Nanobody variants against the S1 motif domain of Rickettsia typhi bS1

A phenylalanine on a loop of the target was the most distinctive residue of this site, set beside strands that mixed hydrophobic and polar side chains and near a loop rich in acidic ones. The target was an S1 motif domain of small ribosomal subunit protein bS1 from Rickettsia typhi, and the binder was a nanobody (VHH). However plausible they seem, the structures and binding effects described here were computed, and none was measured.

Target sequence: GTIIKAPIRNITDFGIFVVLGNNMDGMIHEGDISWEDNGTDLLKSYKKGDEIECKVLAINFEKEQVSLGIK

Starting nanobody: EVQLVESGGGVVQPGGSLRLSCAASGFTLSLYWMYWYRQAAGIERELIARIGVVGNTYYVDSVKGRFTISRDNSENTMYLQMNSLRAEDTGLYYCAKLEWSMARGPELIWGQGTLVTVSS

The two are predicted to dock like this:
């Protein structure tokens, strides 16, 4: 449930990748974008380099991957 | 060694039900977005349902209300419960895992498929 801010690394059809540091990969899946805005349309409004506020949904320690959401 | 093995396909009459299973190995299923796709003869694979890390689900309109995606973390297995089956549901059903690849970008890793035939 931790809230963080991170810059967008790139945007794909599956979601938004963000920079977390410490060799960690972060992704906000299109299905985890805020209910108030339709997730697919929201992908169009973001660009590489933007800071985005997101919530930690899960951490995969073996893969050093963090699943994130926007609420 | 990521592997996805679908099972549970078969022949069923219109209006019938089937439950498909996707047994996963080589990774923890609940840490990834997981998908069901289907492919009718001569057509590209189409998404029908997906389930996210926190259990959030999505269904295309053609299956909404009839199909239910779920998972059992203790068995590392995803399911697709298919009710009120129609002839247009006939096809090869695949499960897929969203793989995170920083070098190539995200991509789907596919199972082998299980055949569902809806006919009278």
């Amino acid at each position: 449930g931790t809230i963080i801010k991170a810059p967008i690394r790139n945007i794909t059809d599956f979601g938004i990748f963000v920079v977390l540091g410490n060799n960690m990969d972060g992704m906000i899946h299109e299905g985890d974008i805020s209910w108030e805005d339709n997730g697919t349309d929201l992908l169009k409004s973001y660009k590489k380099g933007d800071e985005i506020e997101c919530k930690v949904l899960a951490i995969n320690f073996e893969k050093e991957q963090v699943s994130l959401g926007i609420k | 060694e990521v592997q996805l093995v679908e099972s549970g396909g078969g022949v069923v009459q219109p209006g019938g039900s089937l439950r498909l299973s996707c047994a996963a190995s080589g990774f923890t299923l609940s840490l990834y977005w997981m998908y069901w796709y289907r492919q009718a003869a001569g057509i590209e694979r189409e998404l029908i349902a997906r389930i996210g890390v926190v259990g959030n689900t999505y269904y295309v309109d053609s299956v909404k209300g009839r199909f239910t995606i779920s998972r059992d973390n203790s068995e590392n297995t995803m399911y697709l419960q298919m009710n009120s089956l129609r002839a247009e549901d006939t096809g090869l059903y695949y499960c897929a895992k969203l793989e995170w690849s920083m070098a190539r970008g995200p991509e789907l890793i596919w199972g082998q498929g299980t055949l569902v035939t809806v006919s009278s």

Numbering is sequential along each chain and follows no antibody scheme. All edits were in the binder, and each variant was made from and compared with the baseline, the best design up to that point.

M102L changed a CDR3 methionine that lay against target Arg9, Phe17 and Asp25. The edit was predicted to be neutral and was not kept. Leucine reached the same residues, which suggested that either medium-sized hydrophobic side chain could cover this patch.

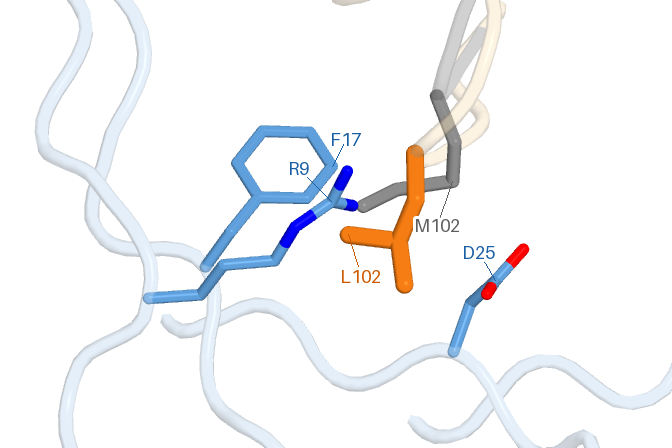
M102L beside target Arg9, Phe17 and Asp25, with the old side chain gray, the new one orange and target residues blue. Dashes in these pictures mark polar contacts in a single prediction; the description keeps to bonds found in a majority of the models.

P106Y replaced a CDR3 proline resting on target Thr12, Phe14 and Phe17. Computed binding held level, and the baseline stood. Tyrosine touched target Thr12 and Phe14 but not Phe17, while the backbone of binder Met102 gained a hydrogen bond to target Asp25. The loss and the gain may have offset each other.

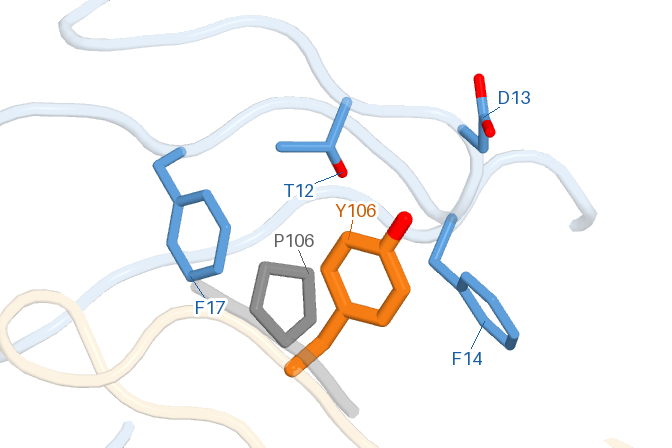
P106Y with target Thr12, Asp13, Phe14 and Phe17.

In L98F, a CDR3 leucine touching target Phe14 became aromatic. By the score this was a tie, so leucine stayed. The ring extended the contact to target Met27 and His29, but covering more surface here apparently added little.

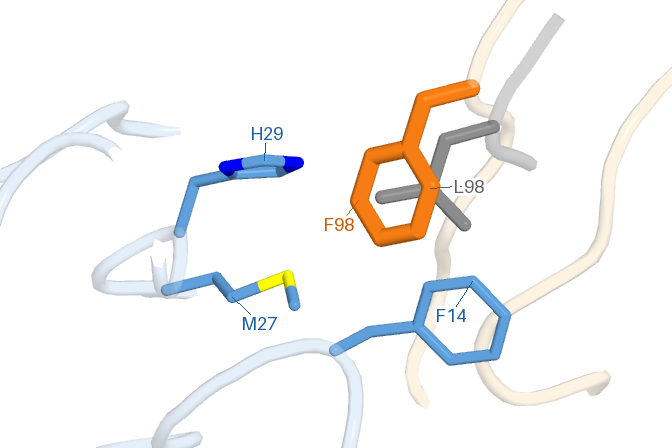
L98F with target Phe14, Met27 and His29.

W33S/W100Y exchanged two tryptophans. Binder Trp33, in CDR1, had lain against target His29, Gly31 and Asp32 and hydrogen-bonded to the aspartate. Binder Trp100, in CDR3, had spanned target Phe17, Asp25, Gly26, Met27, Gln65 and Val66. Computed binding went down sharply, and the pair was dropped. The complex could not be modelled reliably. Serine cannot cover the surface an indole does, which was a plausible cause, but this variant did not separate the edits.

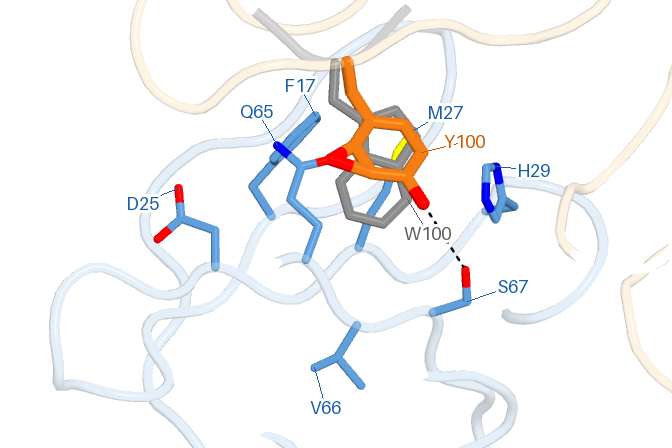
W100Y amid target residues including Phe17, Asp25, Met27 and Gln65.

V54G removed a CDR2 side chain that met target Leu57. The variant was inferior by the score and was discarded. Glycine made no lasting contact, although binder Val53 now touched target Ser67. The cost may have come from lost hydrophobic packing or from a more flexible loop.

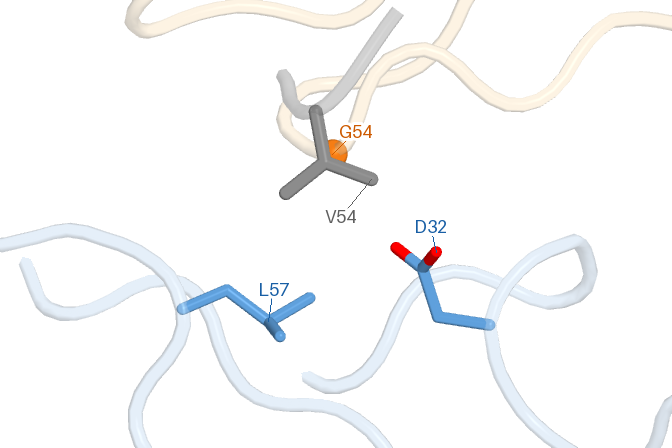
V54G with target Asp32 and Leu57.

L31F enlarged a CDR1 leucine that leaned on target Asn60. Its predicted effect was neutral, leaving the baseline unchanged. Phenylalanine settled against target Ala58 and Ile59 instead, seemingly trading one contact for another of similar worth.

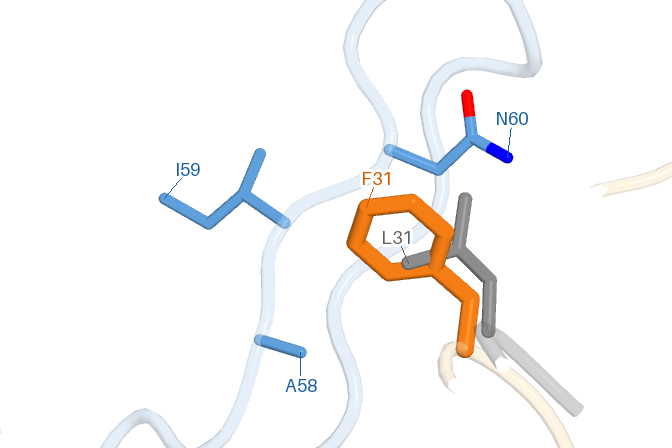
L31F with target Ala58, Ile59 and Asn60.

W33T/N56S/L98W involved every CDR. It replaced the tryptophan on target His29, Gly31 and Asp32, a CDR2 asparagine hydrogen-bonded to target Asp32 and the Gly31 backbone, and the leucine on target Phe14. The combination was predicted to be strongly deleterious and was rejected. No dependable binding geometry emerged. The smaller side chains may have fallen short of target Asp32, or the new tryptophan may have crowded the interface.

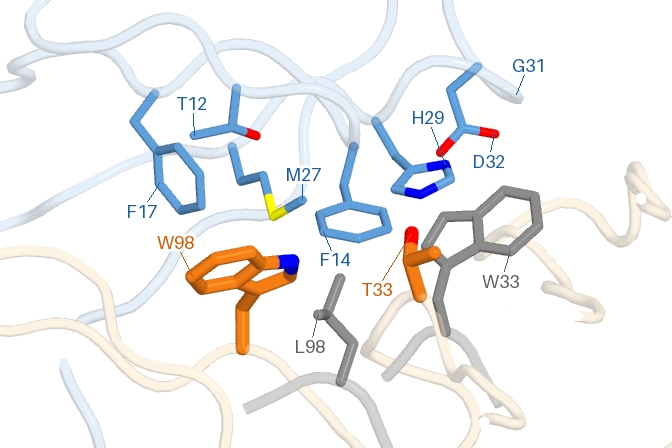
W33T/L98W amid target residues including Phe14, His29, Gly31 and Asp32.

Y35F/L98Y took the hydroxyl from a CDR1 tyrosine that hydrogen-bonded to target His29, and put a tyrosine in place of the leucine beside target Phe14. The result was far inferior by the score, and neither edit was kept. The nanobody's placement became uncertain. Since phenylalanine had been tolerated at binder position 98, suspicion fell on the lost hydrogen bond or on burial of the new hydroxyl.

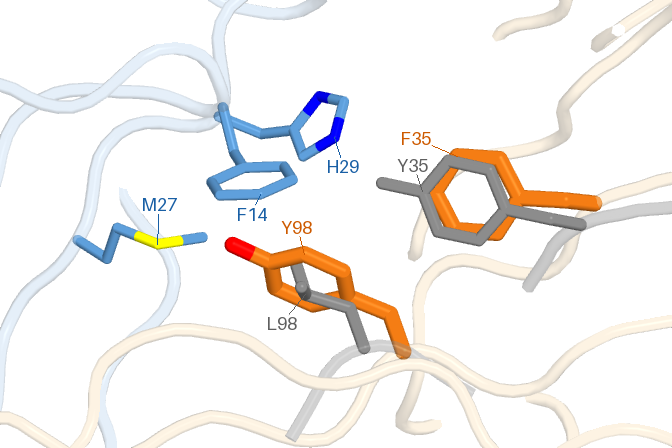
Y35F/L98Y with target Phe14, Met27 and His29.

Y32I/Y35W/V53I altered the CDR1 tyrosines that hydrogen-bonded to target Asn60 and His29, respectively, and a CDR2 valine that grazed target Ala58 and Ser67. Computed binding went down steeply, so the baseline remained. There was no trustworthy model from which to read contacts. As in the preceding variant, the hydroxyl of binder Tyr35 was gone, which hinted at its importance without isolating it.

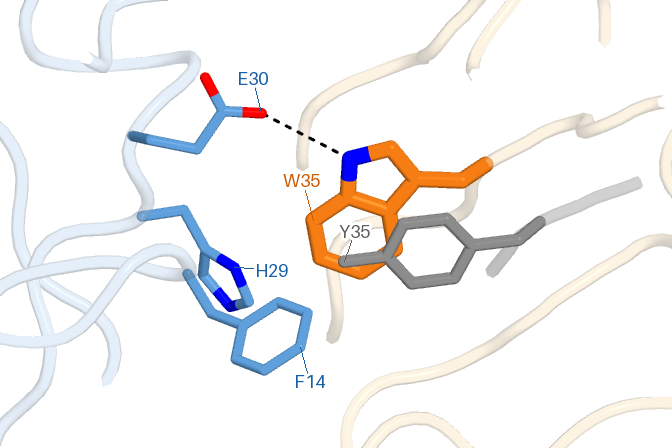
Y35W with target Phe14, His29 and Glu30.

L108F put a ring in place of another CDR3 leucine that sat against target Phe14. The score did not distinguish it from the baseline, and leucine was retained. Phenylalanine met the same target residue, and the backbone of binder Met102 formed a hydrogen bond to target Asp25. An aliphatic neighbor seemed to serve target Phe14 as well as an aromatic one.

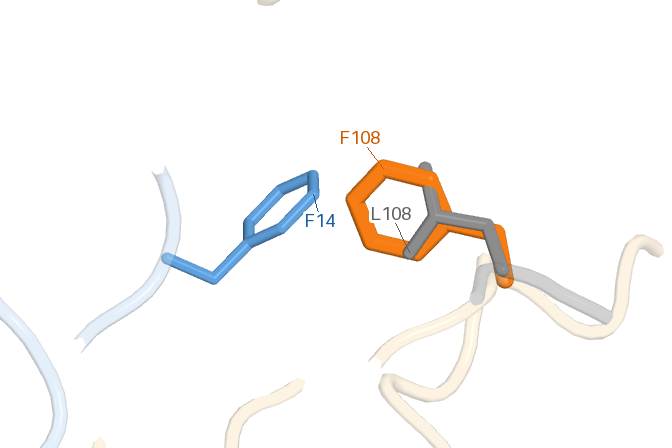
L108F with target Phe14.

W100Y, now alone, shrank the ring that stretched across the target strands from Phe17 to Val66. It was predicted to be neutral and was not adopted. Tyrosine retained target Phe17, Met27 and Gln65 and made a backbone hydrogen bond to the glutamine. Binder Thr28 and Leu31 picked up target Glu62, while binder Val54 left target Leu57. This tolerance suggested that the earlier loss with W33S/W100Y came from W33S or from the combination.

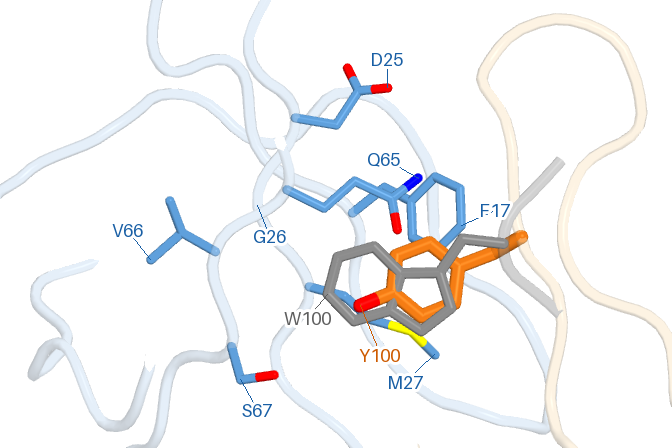
W100Y with target residues including Phe17, Met27, Gln65 and Val66.

V53S/M102F changed the CDR2 valine that brushed target Ala58 and Ser67, together with the methionine on target Arg9, Phe17 and Asp25. Computed binding went down, and both edits were set aside. The modelled complex was too uncertain to interpret. A rigid ring may have suited that patch less well than methionine or leucine, or serine may have unsettled CDR2.

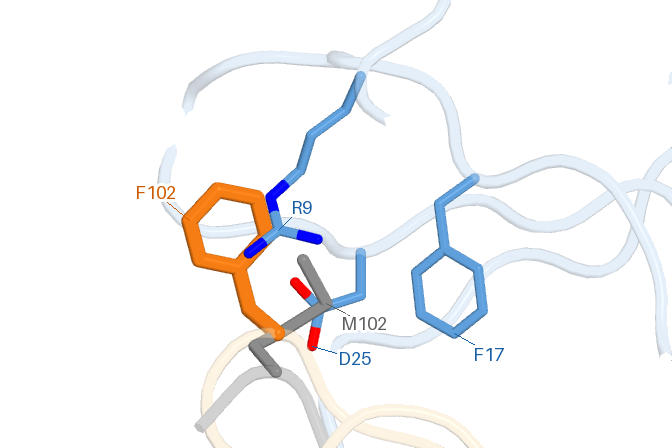
M102F with target Arg9, Phe17 and Asp25.

Y58F/S101R changed a CDR2 tyrosine and a CDR3 serine, neither of which had a persistent contact with the target. The pair was predicted to be beneficial and became the baseline. Binder Phe58 lay against target Asp37, and binder Arg101 just reached target Phe17 and Gln65, while binder Arg50 lost its packing against target Glu30. The gain may have reflected the new contact with the acidic loop or an added positive charge near an acidic surface, but neither edit was tested alone.

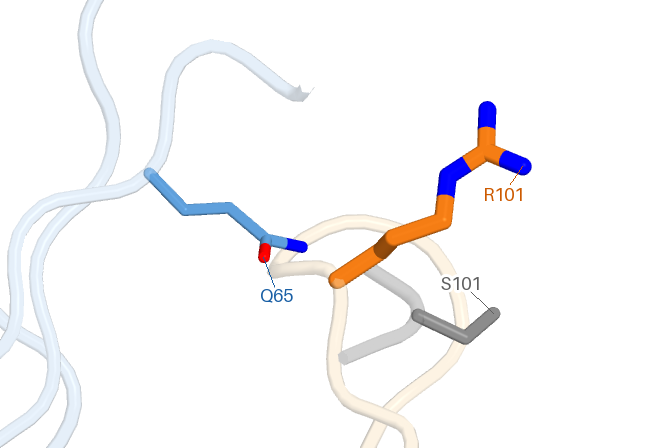
S101R with target Gln65.

Y32N/W100Y replaced the tyrosine hydrogen-bonded to target Asn60 and the tryptophan on the target strands, which in this baseline also made a backbone hydrogen bond to target Gln65. By the score the variant was inferior, and it was not carried forward. Asparagine only skimmed target Asn60. Binder Tyr100 kept target Phe17, Met27 and Gln65 but gave up Asp25, Gly26, Val66 and the backbone bond. Because W100Y had been neutral in the starting design, the cost may have come from Y32N, from weakening both contacts at once, or from the changed background.

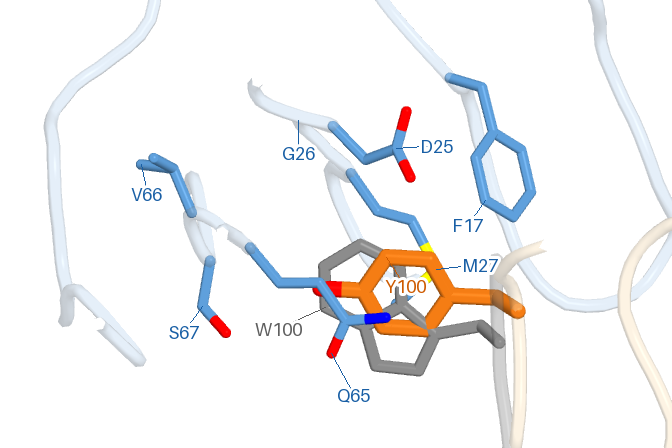
W100Y with target residues including Phe17, Asp25, Gly26, Met27 and Gln65.

V54W placed a tryptophan where the CDR2 valine met target Leu57. The prediction was strongly deleterious, so valine stayed. Tryptophan still touched target Leu57, and the contacts alone did not explain the loss. Taken with the glycine result, this suggested that the position suited a side chain of about valine's size and shape.

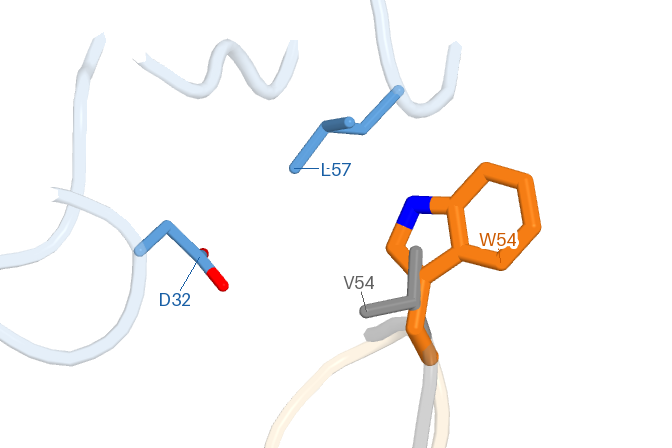
V54W with target Asp32 and Leu57.

Y32F/F58I removed the hydroxyl from the tyrosine bonded to target Asn60 and swapped the ring on target Asp37 for a branched side chain. Computed binding was essentially unchanged, and the baseline held. Binder Phe32 made only light contact with target Asn60 and Gln65. Binder Ile58 touched target Gly31 and Asp37, and binder Lys64 gained a salt bridge to that aspartate. Either the hydrogen bond to target Asn60 mattered little or the new contacts made up for it.

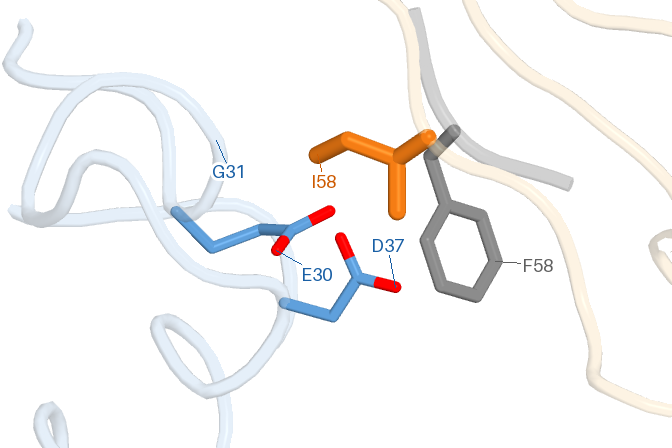
F58I with target Glu30, Gly31 and Asp37.

S30K/T57A/M102L changed a CDR1 serine and a CDR2 threonine that had no regular partner on the target, along with the methionine that now lay on target Arg9, Phe17, Val18 and Asp25. Computed binding went up by a large margin, and all three edits entered the baseline. None of the new side chains held a consistent contact in this model, although binder Val53 settled against target Leu57 and Ser67. Direct contacts therefore did not account for the gain. M102L alone had been neutral in the starting design, so added positive charge or a shift in the loops was a possible cause, but no single edit could be credited.

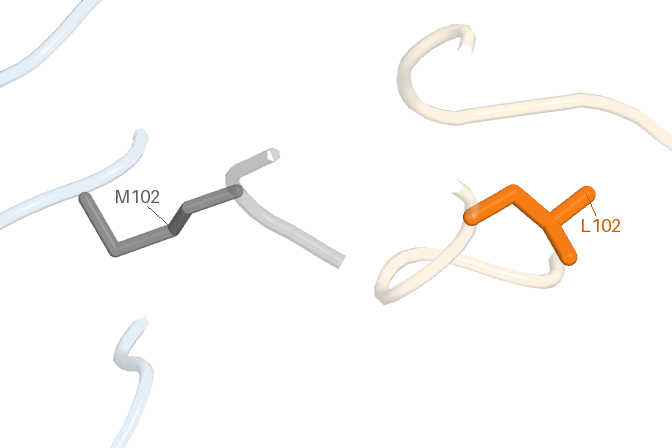
M102L, with the previous binder superimposed on the new pose and no target residue near enough to be drawn.

P106A replaced the CDR3 proline on target Thr12, Phe14 and Phe17 with alanine. The variant was superior by the score and became the baseline. Alanine touched only target Phe14, and binder Leu98 lost a contact with target Met27. Meanwhile binder Tyr32 came against target Gln65, and the backbones of binder Trp100 and Leu102 gained hydrogen bonds to target Gln65 and Asp25, respectively. A small residue free of proline's constraint may have let CDR3 sit better on the strands. Tyrosine had brought no gain here in the starting design, so removing the proline was apparently not sufficient in itself.

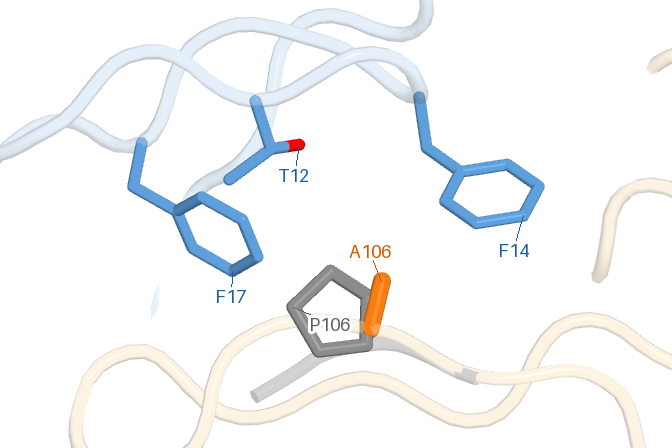
P106A with target Thr12, Phe14 and Phe17.

The best design overall carried S30K/T57A/Y58F/S101R/M102L/P106A. It was far superior to the starting nanobody by the score, and its interface was modelled with confidence. In that model binder Arg101 formed a salt bridge with target Asp25, and binder Leu102 lay against target Arg9, Phe17 and Asp25.

Final nanobody: EVQLVESGGGVVQPGGSLRLSCAASGFTLKLYWMYWYRQAAGIERELIARIGVVGNAFYVDSVKGRFTISRDNSENTMYLQMNSLRAEDTGLYYCAKLEWRLARGAELIWGQGTLVTVSS

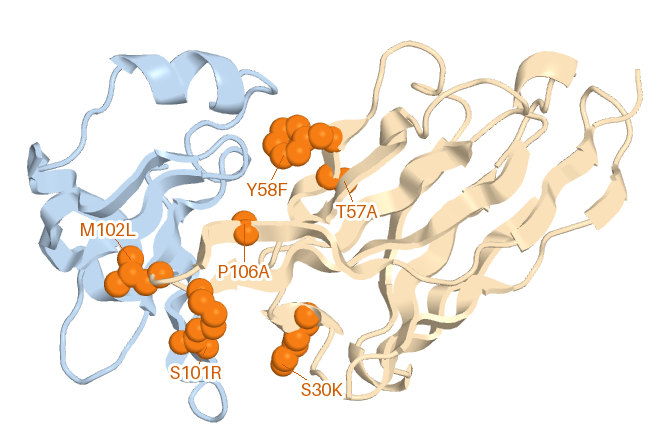
The final complex, with the target pale blue, the binder pale orange and the side chains that differ from the start as orange spheres.

The predictions favored a binder that met target His29 and the adjoining acidic loop with rings and hydrogen bonds. Binder Trp33 and Asn56 bonded to target Asp32, and binder Tyr35 to target His29. Every variant that altered one of these three lost heavily in computed binding, though always in company with other edits. Binder Arg50 paired with target Glu30 and Asp37, and a hydrophobic side chain at binder position 58 covered the same loop.

On the strands, the predictions favored a large aromatic residue at binder position 100, with arginine beside it and leucine or methionine at 102. Around target Phe14, leucines at binder positions 98 and 108 were enough, and alanine was preferred at 106. Valine was the best residue tried at binder position 54, facing target Leu57. The changes to avoid, by these predictions, were glycine or tryptophan at 54 and, less certainly, small residues at 33, loss of the tyrosine at 35, and tyrosine or tryptophan at 98. Extra rings beside target Phe14 brought no computed gain.